How does a nanobody hold on to a helical surface that mixes greasy side chains with charged ones? Nonpolar groups gain from being covered, while charges are costly to bury without a partner. This is the problem posed by the flagellar protein FliT from Oceanospirillaceae, whose sequence here may be just one domain. All the structures and binding outcomes below come from computation, and none has been measured.

Target: MSDVIQKISDVQQSMRLALSKDDWEALSELDLQCRDLVQQAMDQATGDKLIVRDAIVPLLELYKHAVAACERHRDELAEELQTFNRQRSGAKVYQNCQF

Starting nanobody: QVQLVESGGGLVQAGGSLRLSCAASGNIFLAKYMGWYRQTPGSQRELVATIEVFAGIFAGNTNYVDSVKGRFTISGDNAKNTVYLQMSSLKPEDTAVYYCNLKFYDLDDPDNYDYWGQGTQVTVSS

The two are predicted to dock like this:
Amino acid sequence: MSDVIQKISDVQQSMRLALSKDDWEALSELDLQCRDLVQQAMDQATGDKLIVRDAIVPLLELYKHAVAACERHRDELAEELQTFNRQRSGAKVYQNCQF
Amino acid sequence: QVQLVESGGGLVQAGGSLRLSCAASGNIFLAKYMGWYRQTPGSQRELVATIEVFAGIFAGNTNYVDSVKGRFTISGDNAKNTVYLQMSSLKPEDTAVYYCNLKFYDLDDPDNYDYWGQGTQVTVSS
């Protein structure tokens, strides 16, 4: 039980670090670790389920912030891609100018 | 402490489409799965589709019963705490009452019960 509490703390620190560095690849890996850890903690909790819940809540709050950051990044990339596609579409029209 | 409200059922011809909606009121932060079951008279409720919930967010993992794969799509709208079931290529066999379900982790917490909607009728005519 205390081992899972330490793992929760470790994932939180790793996630904070990844967020501070905009390390999207690390966040993607931590997403999988976070889901597995929460499932493991919740399914294996005996006698101390409220304590495990209280330890998990801060991790889940941080996860929500990480998701929001990833969504903002994805939206930025989509905007850049639309600009790129508009430039490519102009080039396509020029290249496809046929009689 | 959660209420589920389904909508979008009705009568449709075979081959048609419907979209079911289920809005959750209340806190789904510790929910595990949200999804759809269906039931015909004289049968038990059958799982149709689920979507994983994590931190109150509809995560990407979905599951479907084999009979609906490729025809039904479950999705979520995090802003509205709402899941949708897009039903396409409907068959008479899909005729049933469709129930929304929300499942929580078992945490010995009186607020962590399975919750069910009241059901919405889907009828597919030949």
């Amino acid at each position: 039980m205390s081992d899972v509490i330490q793992k929760i703390s470790d994932v939180q620190q790793s996630m904070r670090l990844a967020l501070s560095k905009d390390d999207w690849e690390a966040l993607s890996e931590l997403d999988l670790q976070c889901r597995d850890l929460v499932q493991q903690a919740m399914d294996q909790a005996t006698g101390d389920k409220l304590i495990v819940r209280d330890a998990i809540v801060p991790l889940l709050e941080l996860y929500k912030h990480a998701v929001a950051a990833c969504e903002r990044h994805r939206d930025e990339l989509a905007e850049e891609l639309q600009t790129f596609n508009r430039q490519r579409s102009g080039a396509k029209v020029y290249q496809n100018c046929q009689f | 402490q959660v209420q589920l409200v389904e909508s979008g059922g009705g009568l449709v011809q075979a081959g048609g489409s419907l979209r079911l909606s289920c809005a959750a009121s209340g806190n789904i932060f510790l929910a595990k799965y949200m999804g759809w079951y269906r039931q015909t008279p004289g049968s038990q409720r059958e799982l149709v589709a689920t979507i994983e919930v994590f931190a109150g967010i509809f995560a990407g993992n979905t599951n479907y019963v084999d009979s609906v794969k490729g025809r039904f799509t479950i999705s979520g709208d995090n802003a509205k705490n709402t899941v949708y079931l897009q039903m396409s290529s409907l068959k008479p066999e899909d005729t049933a009452v469709y129930y929304c379900n929300l499942k929580f982790y078992d945490l010995d917490d009186p607020d962590n019960y399975d919750y069910w909607g009241q059901g919405t009728q889907v009828t597919v005519s030949s």

Numbering is sequential along each chain, with no antibody scheme. Edited residues always belong to the binder, and the residues they touch belong to the target. Each trial builds on the current lead, initially the starting nanobody, and is compared with it.

Trial 1. In CDR3, Asp108 forms a salt bridge with target Lys49, and Asp109 with Arg53. Are Asp108 to Ala and Asp109 to Tyr likely to strengthen binding?

Result: No, they probably weaken it. The variant has no dependable placement on the target. Removing two charge pairs at once may be the cost, though their shares cannot be separated.

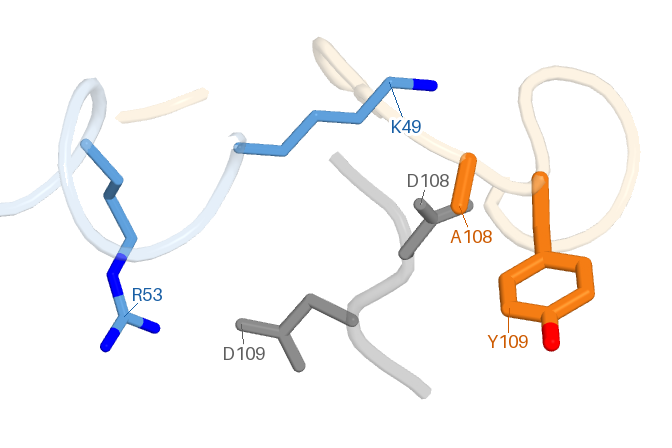
Asp108 to Ala and Asp109 to Tyr on the earlier pose near Lys49 and Arg53, with old side chains gray, new ones orange and target residues blue. Only one of the repeated predictions is pictured each time, with dashes for its possible hydrogen bonds; the discussion ignores those that don't recur across predictions.

Trial 2. Phe29 in CDR1 rests against target Val57, Leu60, Glu61 and Lys64, while Asp106 in CDR3 holds Lys49 by a salt bridge and a backbone hydrogen bond. Do Phe29 to Leu and Asp106 to Gly raise, lower or preserve predicted binding?

Result: They roughly preserve it, and the current lead stays. The binder sits differently, with Leu29 against Val38, Met42 and Arg53, and Gly106 grazing Arg35, Tyr63 and Val67. New packing may offset the lost contacts.

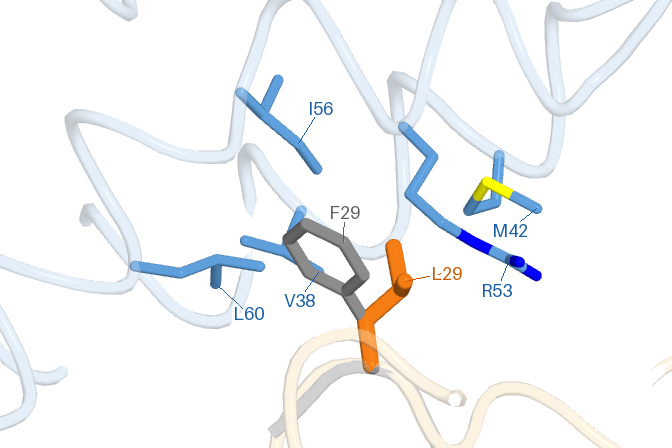
Phe29 to Leu near Val38, Met42 and Arg53, with the old binder laid onto the new pose.

Trial 3. Phe54 in CDR2 nestles among target Cys34, Arg35, Val38, Leu60 and Tyr63, and Asp106 pairs with Lys49. Is the interaction likely to be reinforced by Phe54 to Lys and Asp106 to Gln?

Result: No, it is likely undermined, and no reliable pose emerges. Lysine would bring positive charge into a largely nonpolar patch beside Arg35, while glutamine cannot form a salt bridge.

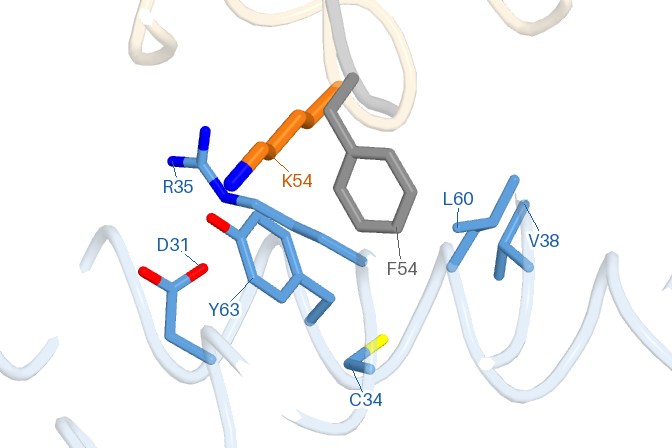
Phe54 to Lys on the earlier pose near Cys34, Arg35, Val38, Leu60 and Tyr63.

Trial 4. Phe54 covers that same patch, and Tyr105 in CDR3 leans on target Met42. Do Phe54 to Met and Tyr105 to Gly make the nanobody bind better in the model?

Result: No, predicted binding is far worse, and the placement is uncertain. Methionine is greasy but lacks a flat face, and glycine has no side chain, so both edits may sacrifice packing.

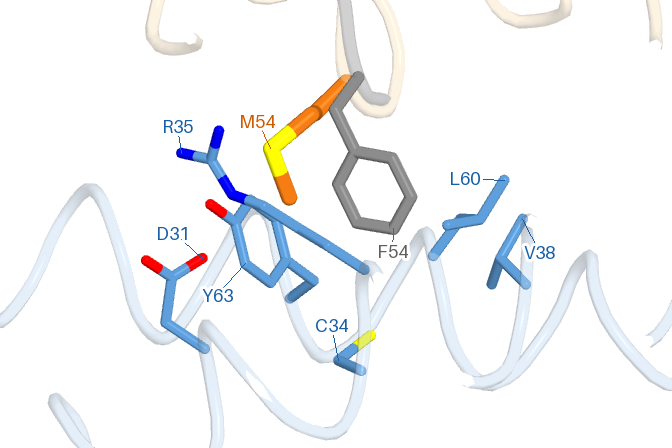
Phe54 to Met on the earlier pose near Cys34, Val38, Leu60 and Tyr63.

Trial 5. In CDR1, Leu30 touches target Arg53 and Lys32 has no steady partner, while Ala55 in CDR2 sits against Leu60 and Tyr63. Would Leu30 to Thr, Lys32 to Asn and Ala55 to Glu hurt the predicted grip?

Result: Yes, they would weaken it greatly, leaving no trustworthy pose. One suspect is glutamate, which puts bulk and charge where a methyl group meets nonpolar surface.

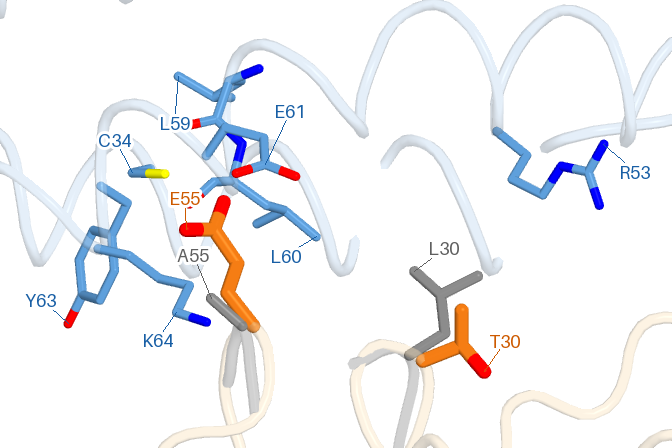
Ala55 to Glu and Leu30 to Thr on the earlier pose near Arg53, Leu60 and Tyr63.

Trial 6. Ala55 meets target Leu60 and Tyr63, and Asp108 pairs with Lys49. Are Ala55 to Asn and Asp108 to Phe likely to strengthen binding?

Result: No, they probably weaken it. The model settles on no clear arrangement. Asparagine may crowd alanine's spot, and phenylalanine gives up a charge pair.

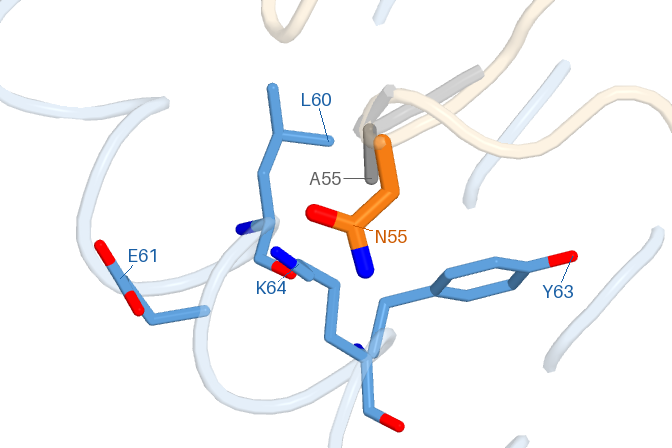
Ala55 to Asn on the earlier pose near Leu60, Glu61, Tyr63 and Lys64.

Trial 7. In CDR3, Tyr105 and Leu107 both contact target Met42, and Leu107 also reaches Arg53. Do Tyr105 to Arg and Leu107 to Arg raise, lower or preserve predicted binding?

Result: They lower it, and the pose is unresolved. Two added positive charges plausibly cover Met42 poorly and are repelled by the target's Lys49 and Arg53.

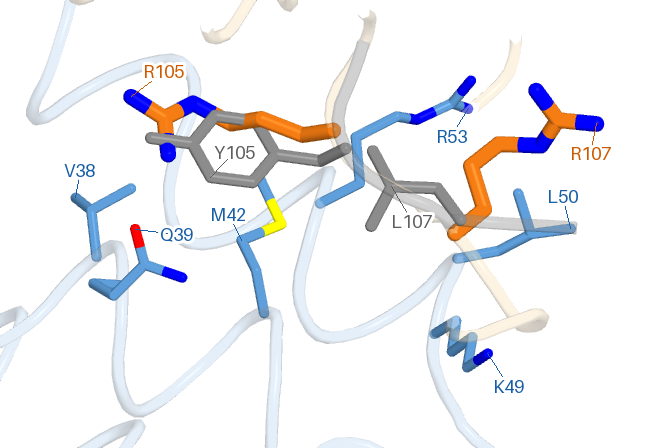
Leu107 to Arg and Tyr105 to Arg on the earlier pose near Met42, Lys49 and Arg53.

Trial 8. Leu30 lies against target Arg53, and Phe54 occupies the patch around Val38 and Tyr63. Is the interaction likely to be reinforced by Leu30 to Trp and Phe54 to Gln?

Result: No, it is likely undermined. Without a dependable pose the cause is open, but glutamine seems a poor substitute for a nonpolar ring, and tryptophan may be too bulky.

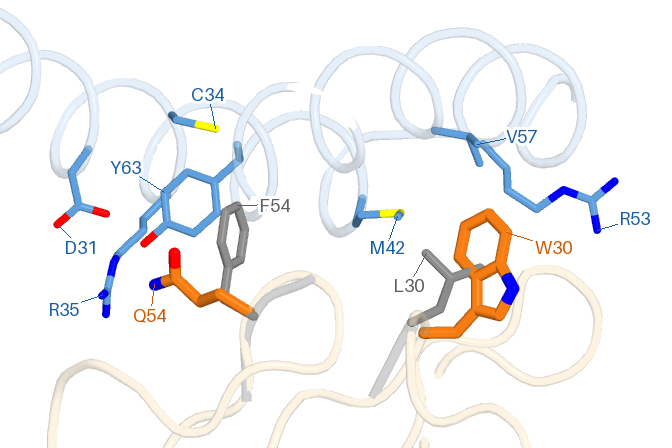
Leu30 to Trp and Phe54 to Gln on the earlier pose near Cys34, Arg35, Arg53 and Tyr63.

Trial 9. Phe54 and neighboring Ala59 both meet target Arg35, the latter only faintly, and Tyr105 touches Met42. Do Phe54 to Asn, Ala59 to Val and Tyr105 to Asn improve modelled binding?

Result: No, it falls steeply, with no convincing placement. Trading two aromatic rings for small amides probably leaves nonpolar target surface uncovered.

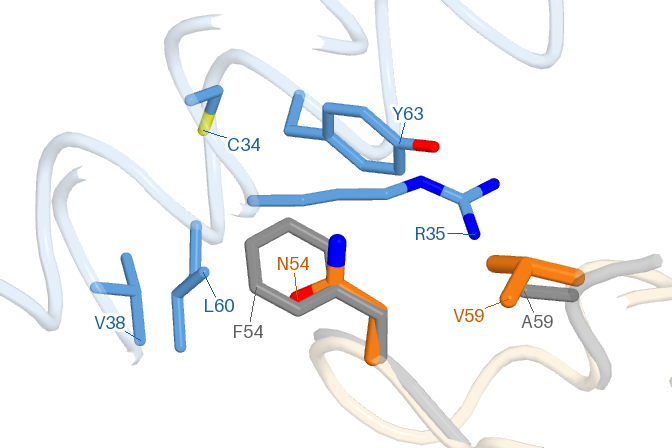
Phe54 to Asn and Ala59 to Val on the earlier pose near Arg35, Val38 and Tyr63.

Trial 10. Leu107 contacts target Met42 and Arg53, while Pro110, also in CDR3, has no steady partner. Would Leu107 to Phe and Pro110 to Asp hurt the predicted grip?

Result: No, they would improve it greatly, and this variant becomes the current lead. Phe107 keeps leucine's partners and adds Lys49 and Ile56, while the binder's Tyr105 gains Val38. The broader ring likely fills the space better. Asp110 makes no lasting contact, but could help through loop shape or charge.

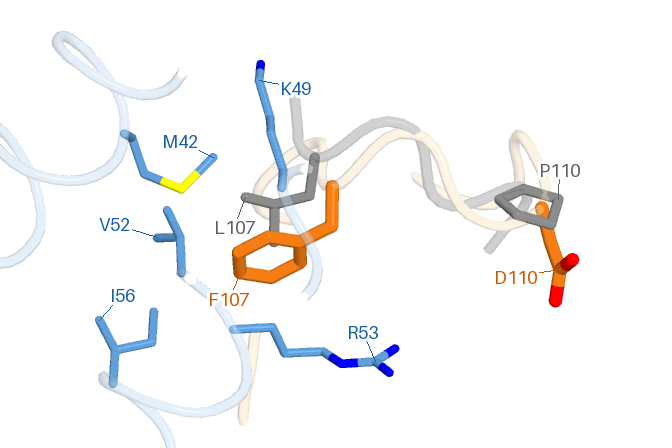
Leu107 to Phe and Pro110 to Asp near Met42, Lys49, Arg53 and Ile56.

Trial 11. Phe29 now rests on target Leu60 and Glu61, Ala55 meets Leu60 and Tyr63, and Asp109 pairs with Arg53. Are Phe29 to Trp, Ala55 to Met and Asp109 to Ile likely to strengthen binding?

Result: No, they probably weaken it severely, and no firm pose is found. Two larger side chains may overcrowd the area around Leu60. Isoleucine also forfeits a salt bridge.

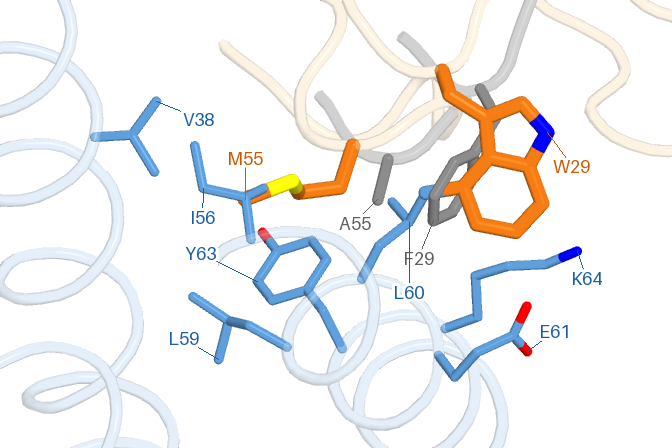
Ala55 to Met and Phe29 to Trp near Leu60, Glu61 and Tyr63.

Trial 12. Ala59 grazes target Arg35, Tyr105 covers Val38 and Met42, and Asp109 pairs with Arg53. Do Ala59 to Gln, Tyr105 to Trp and Asp109 to Ser raise, lower or preserve predicted binding?

Result: They raise it, and all three pass into the current lead. Trp105 adds Gln39 to tyrosine's partners, Gln59 only brushes Arg35, and Ser109 has no steady contact. The wider ring is a plausible contributor, though it is not tested alone, and the salt bridge at 109 appears dispensable here.

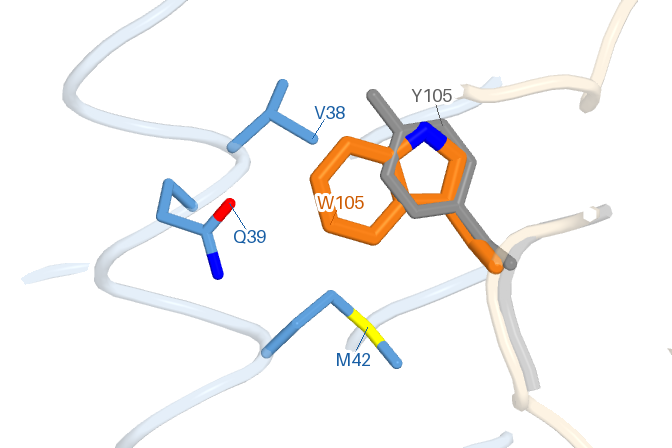
Tyr105 to Trp near Val38, Gln39 and Met42.

Trial 13. In CDR2, Phe54 fills its patch, Ile57 lies along target Tyr63, Lys64 and Val67, and Gln59 brushes Arg35. Is the interaction likely to be reinforced by Phe54 to Ile, Ile57 to Asn and Gln59 to Ala?

Result: No, it is likely undermined badly. Ile54 keeps only Arg35 and Tyr63, Asn57 scarcely reaches Val67, and Ala59 grazes Arg35. The binder's Ala55 also loses Tyr63, suggesting that the loop's nonpolar packing loosens as a whole.

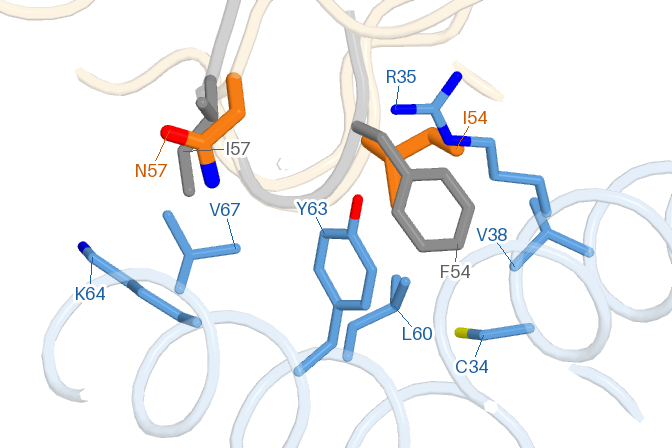
Phe54 to Ile and Ile57 to Asn near Arg35, Val38, Tyr63 and Val67.

Trial 14. Phe29 touches target Leu60 and Glu61, Glu52 in CDR2 forms a salt bridge with Arg35, and Asp106 has a backbone hydrogen bond to Lys49. Do Phe29 to Ile, Glu52 to Tyr and Asp106 to Gly make predicted binding better?

Result: No, it is far worse. The binder shifts, putting Ile29 against Val38, Met42, Arg53 and Ile56. Tyr52 only skims Lys64, and Gly106 skims Arg35 and Val67. Similar edits at 29 and 106 are neutral in trial 2, so the loss may reflect the missing Glu52 bridge or a stronger lead to match.

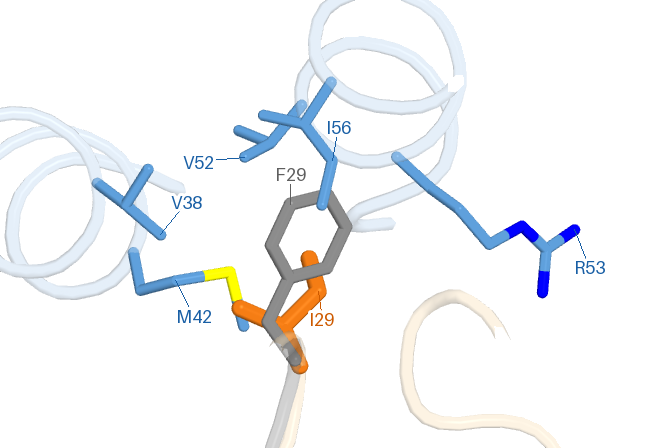
Phe29 to Ile near Val38, Met42, Arg53 and Ile56, with the old binder laid onto the new pose.

Trial 15. Phe54 and Ile57 flank target Tyr63, reaching Val38 and Val67 respectively. Would Phe54 to Glu and Ile57 to Leu hurt the predicted grip?

Result: Yes, they would weaken it sharply, leaving the placement in doubt. Leucine is a mild change, so the likelier cause is a carboxylate in the mostly nonpolar patch, even with Arg35 nearby.

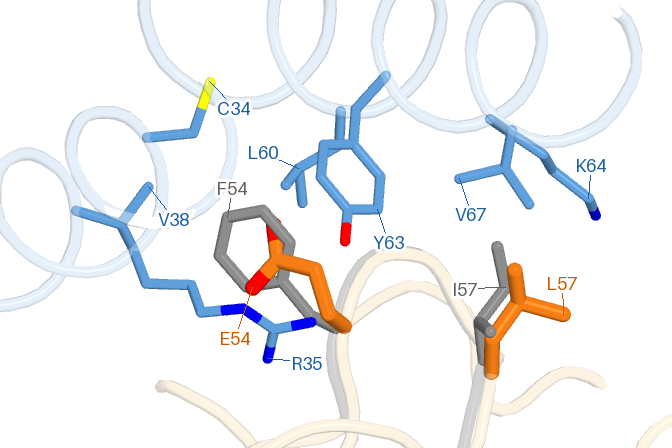
Phe54 to Glu and Ile57 to Leu on the earlier pose near Arg35, Val38, Tyr63 and Val67.

Trial 16. Phe29 contacts target Leu60 and Glu61, while Val53 in CDR2 and Asp114 in CDR3 have no steady partners. Are Phe29 to Ala, Val53 to Ala and Asp114 to Asn likely to strengthen binding?

Result: No, they probably weaken it greatly. Ala29 hardly reaches Leu60, and the other two still make no lasting contact. The binder's Leu30 gains Val57, but its Glu52 loses the bridge to Arg35. The missing ring and bridge may explain the drop, and indirect effects on the loops remain possible.

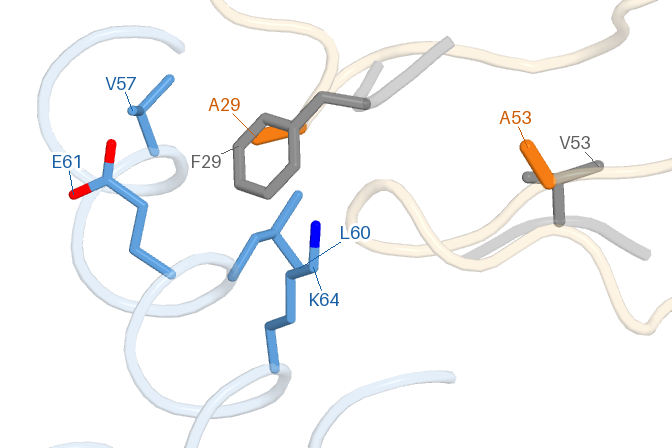
Phe29 to Ala and Val53 to Ala near Val57, Leu60, Glu61 and Lys64.

The best design overall comes from trial 12 and carries Ala59 to Gln, Tyr105 to Trp, Leu107 to Phe, Asp109 to Ser and Pro110 to Asp. It is predicted to bind far better than the start, with a confidently modelled interface.

Final nanobody: QVQLVESGGGLVQAGGSLRLSCAASGNIFLAKYMGWYRQTPGSQRELVATIEVFAGIFQGNTNYVDSVKGRFTISGDNAKNTVYLQMSSLKPEDTAVYYCNLKFWDFDSDDNYDYWGQGTQVTVSS

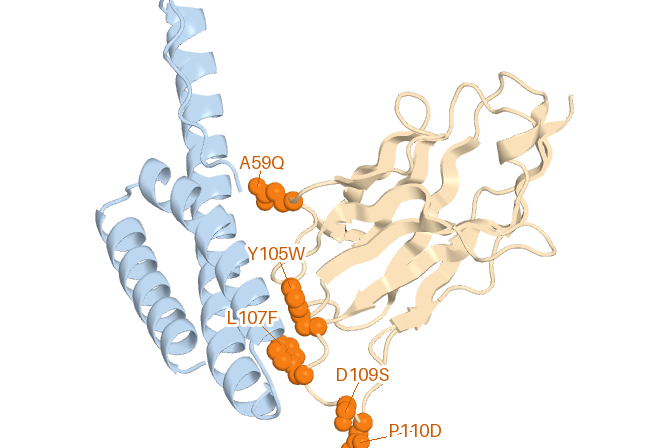
The final complex, with the target pale blue, the binder pale orange and side chains that differ from the start as orange spheres.

What does this target want? The predictions favor aromatic rings on its nonpolar patches: binder Phe54 among Cys34, Val38, Leu60 and Tyr63, Phe29 on Leu60 and Glu61, Trp105 over Val38, Gln39 and Met42, and Phe107 against Met42, Arg53 and Ile56. They also favor a small side chain at binder position 55 and a nonpolar one at 57, both beside target Tyr63. Binder Glu52 supplies an acid for Arg35, and Asp106 a backbone hydrogen bond to Lys49.

Since edits always come in groups, each preference is an inference. The predictions argue against replacing the ring at 54, enlarging 55, stripping 29 down to alanine, removing the ring at 105, or bringing positive charge toward the target's Lys49 and Arg53.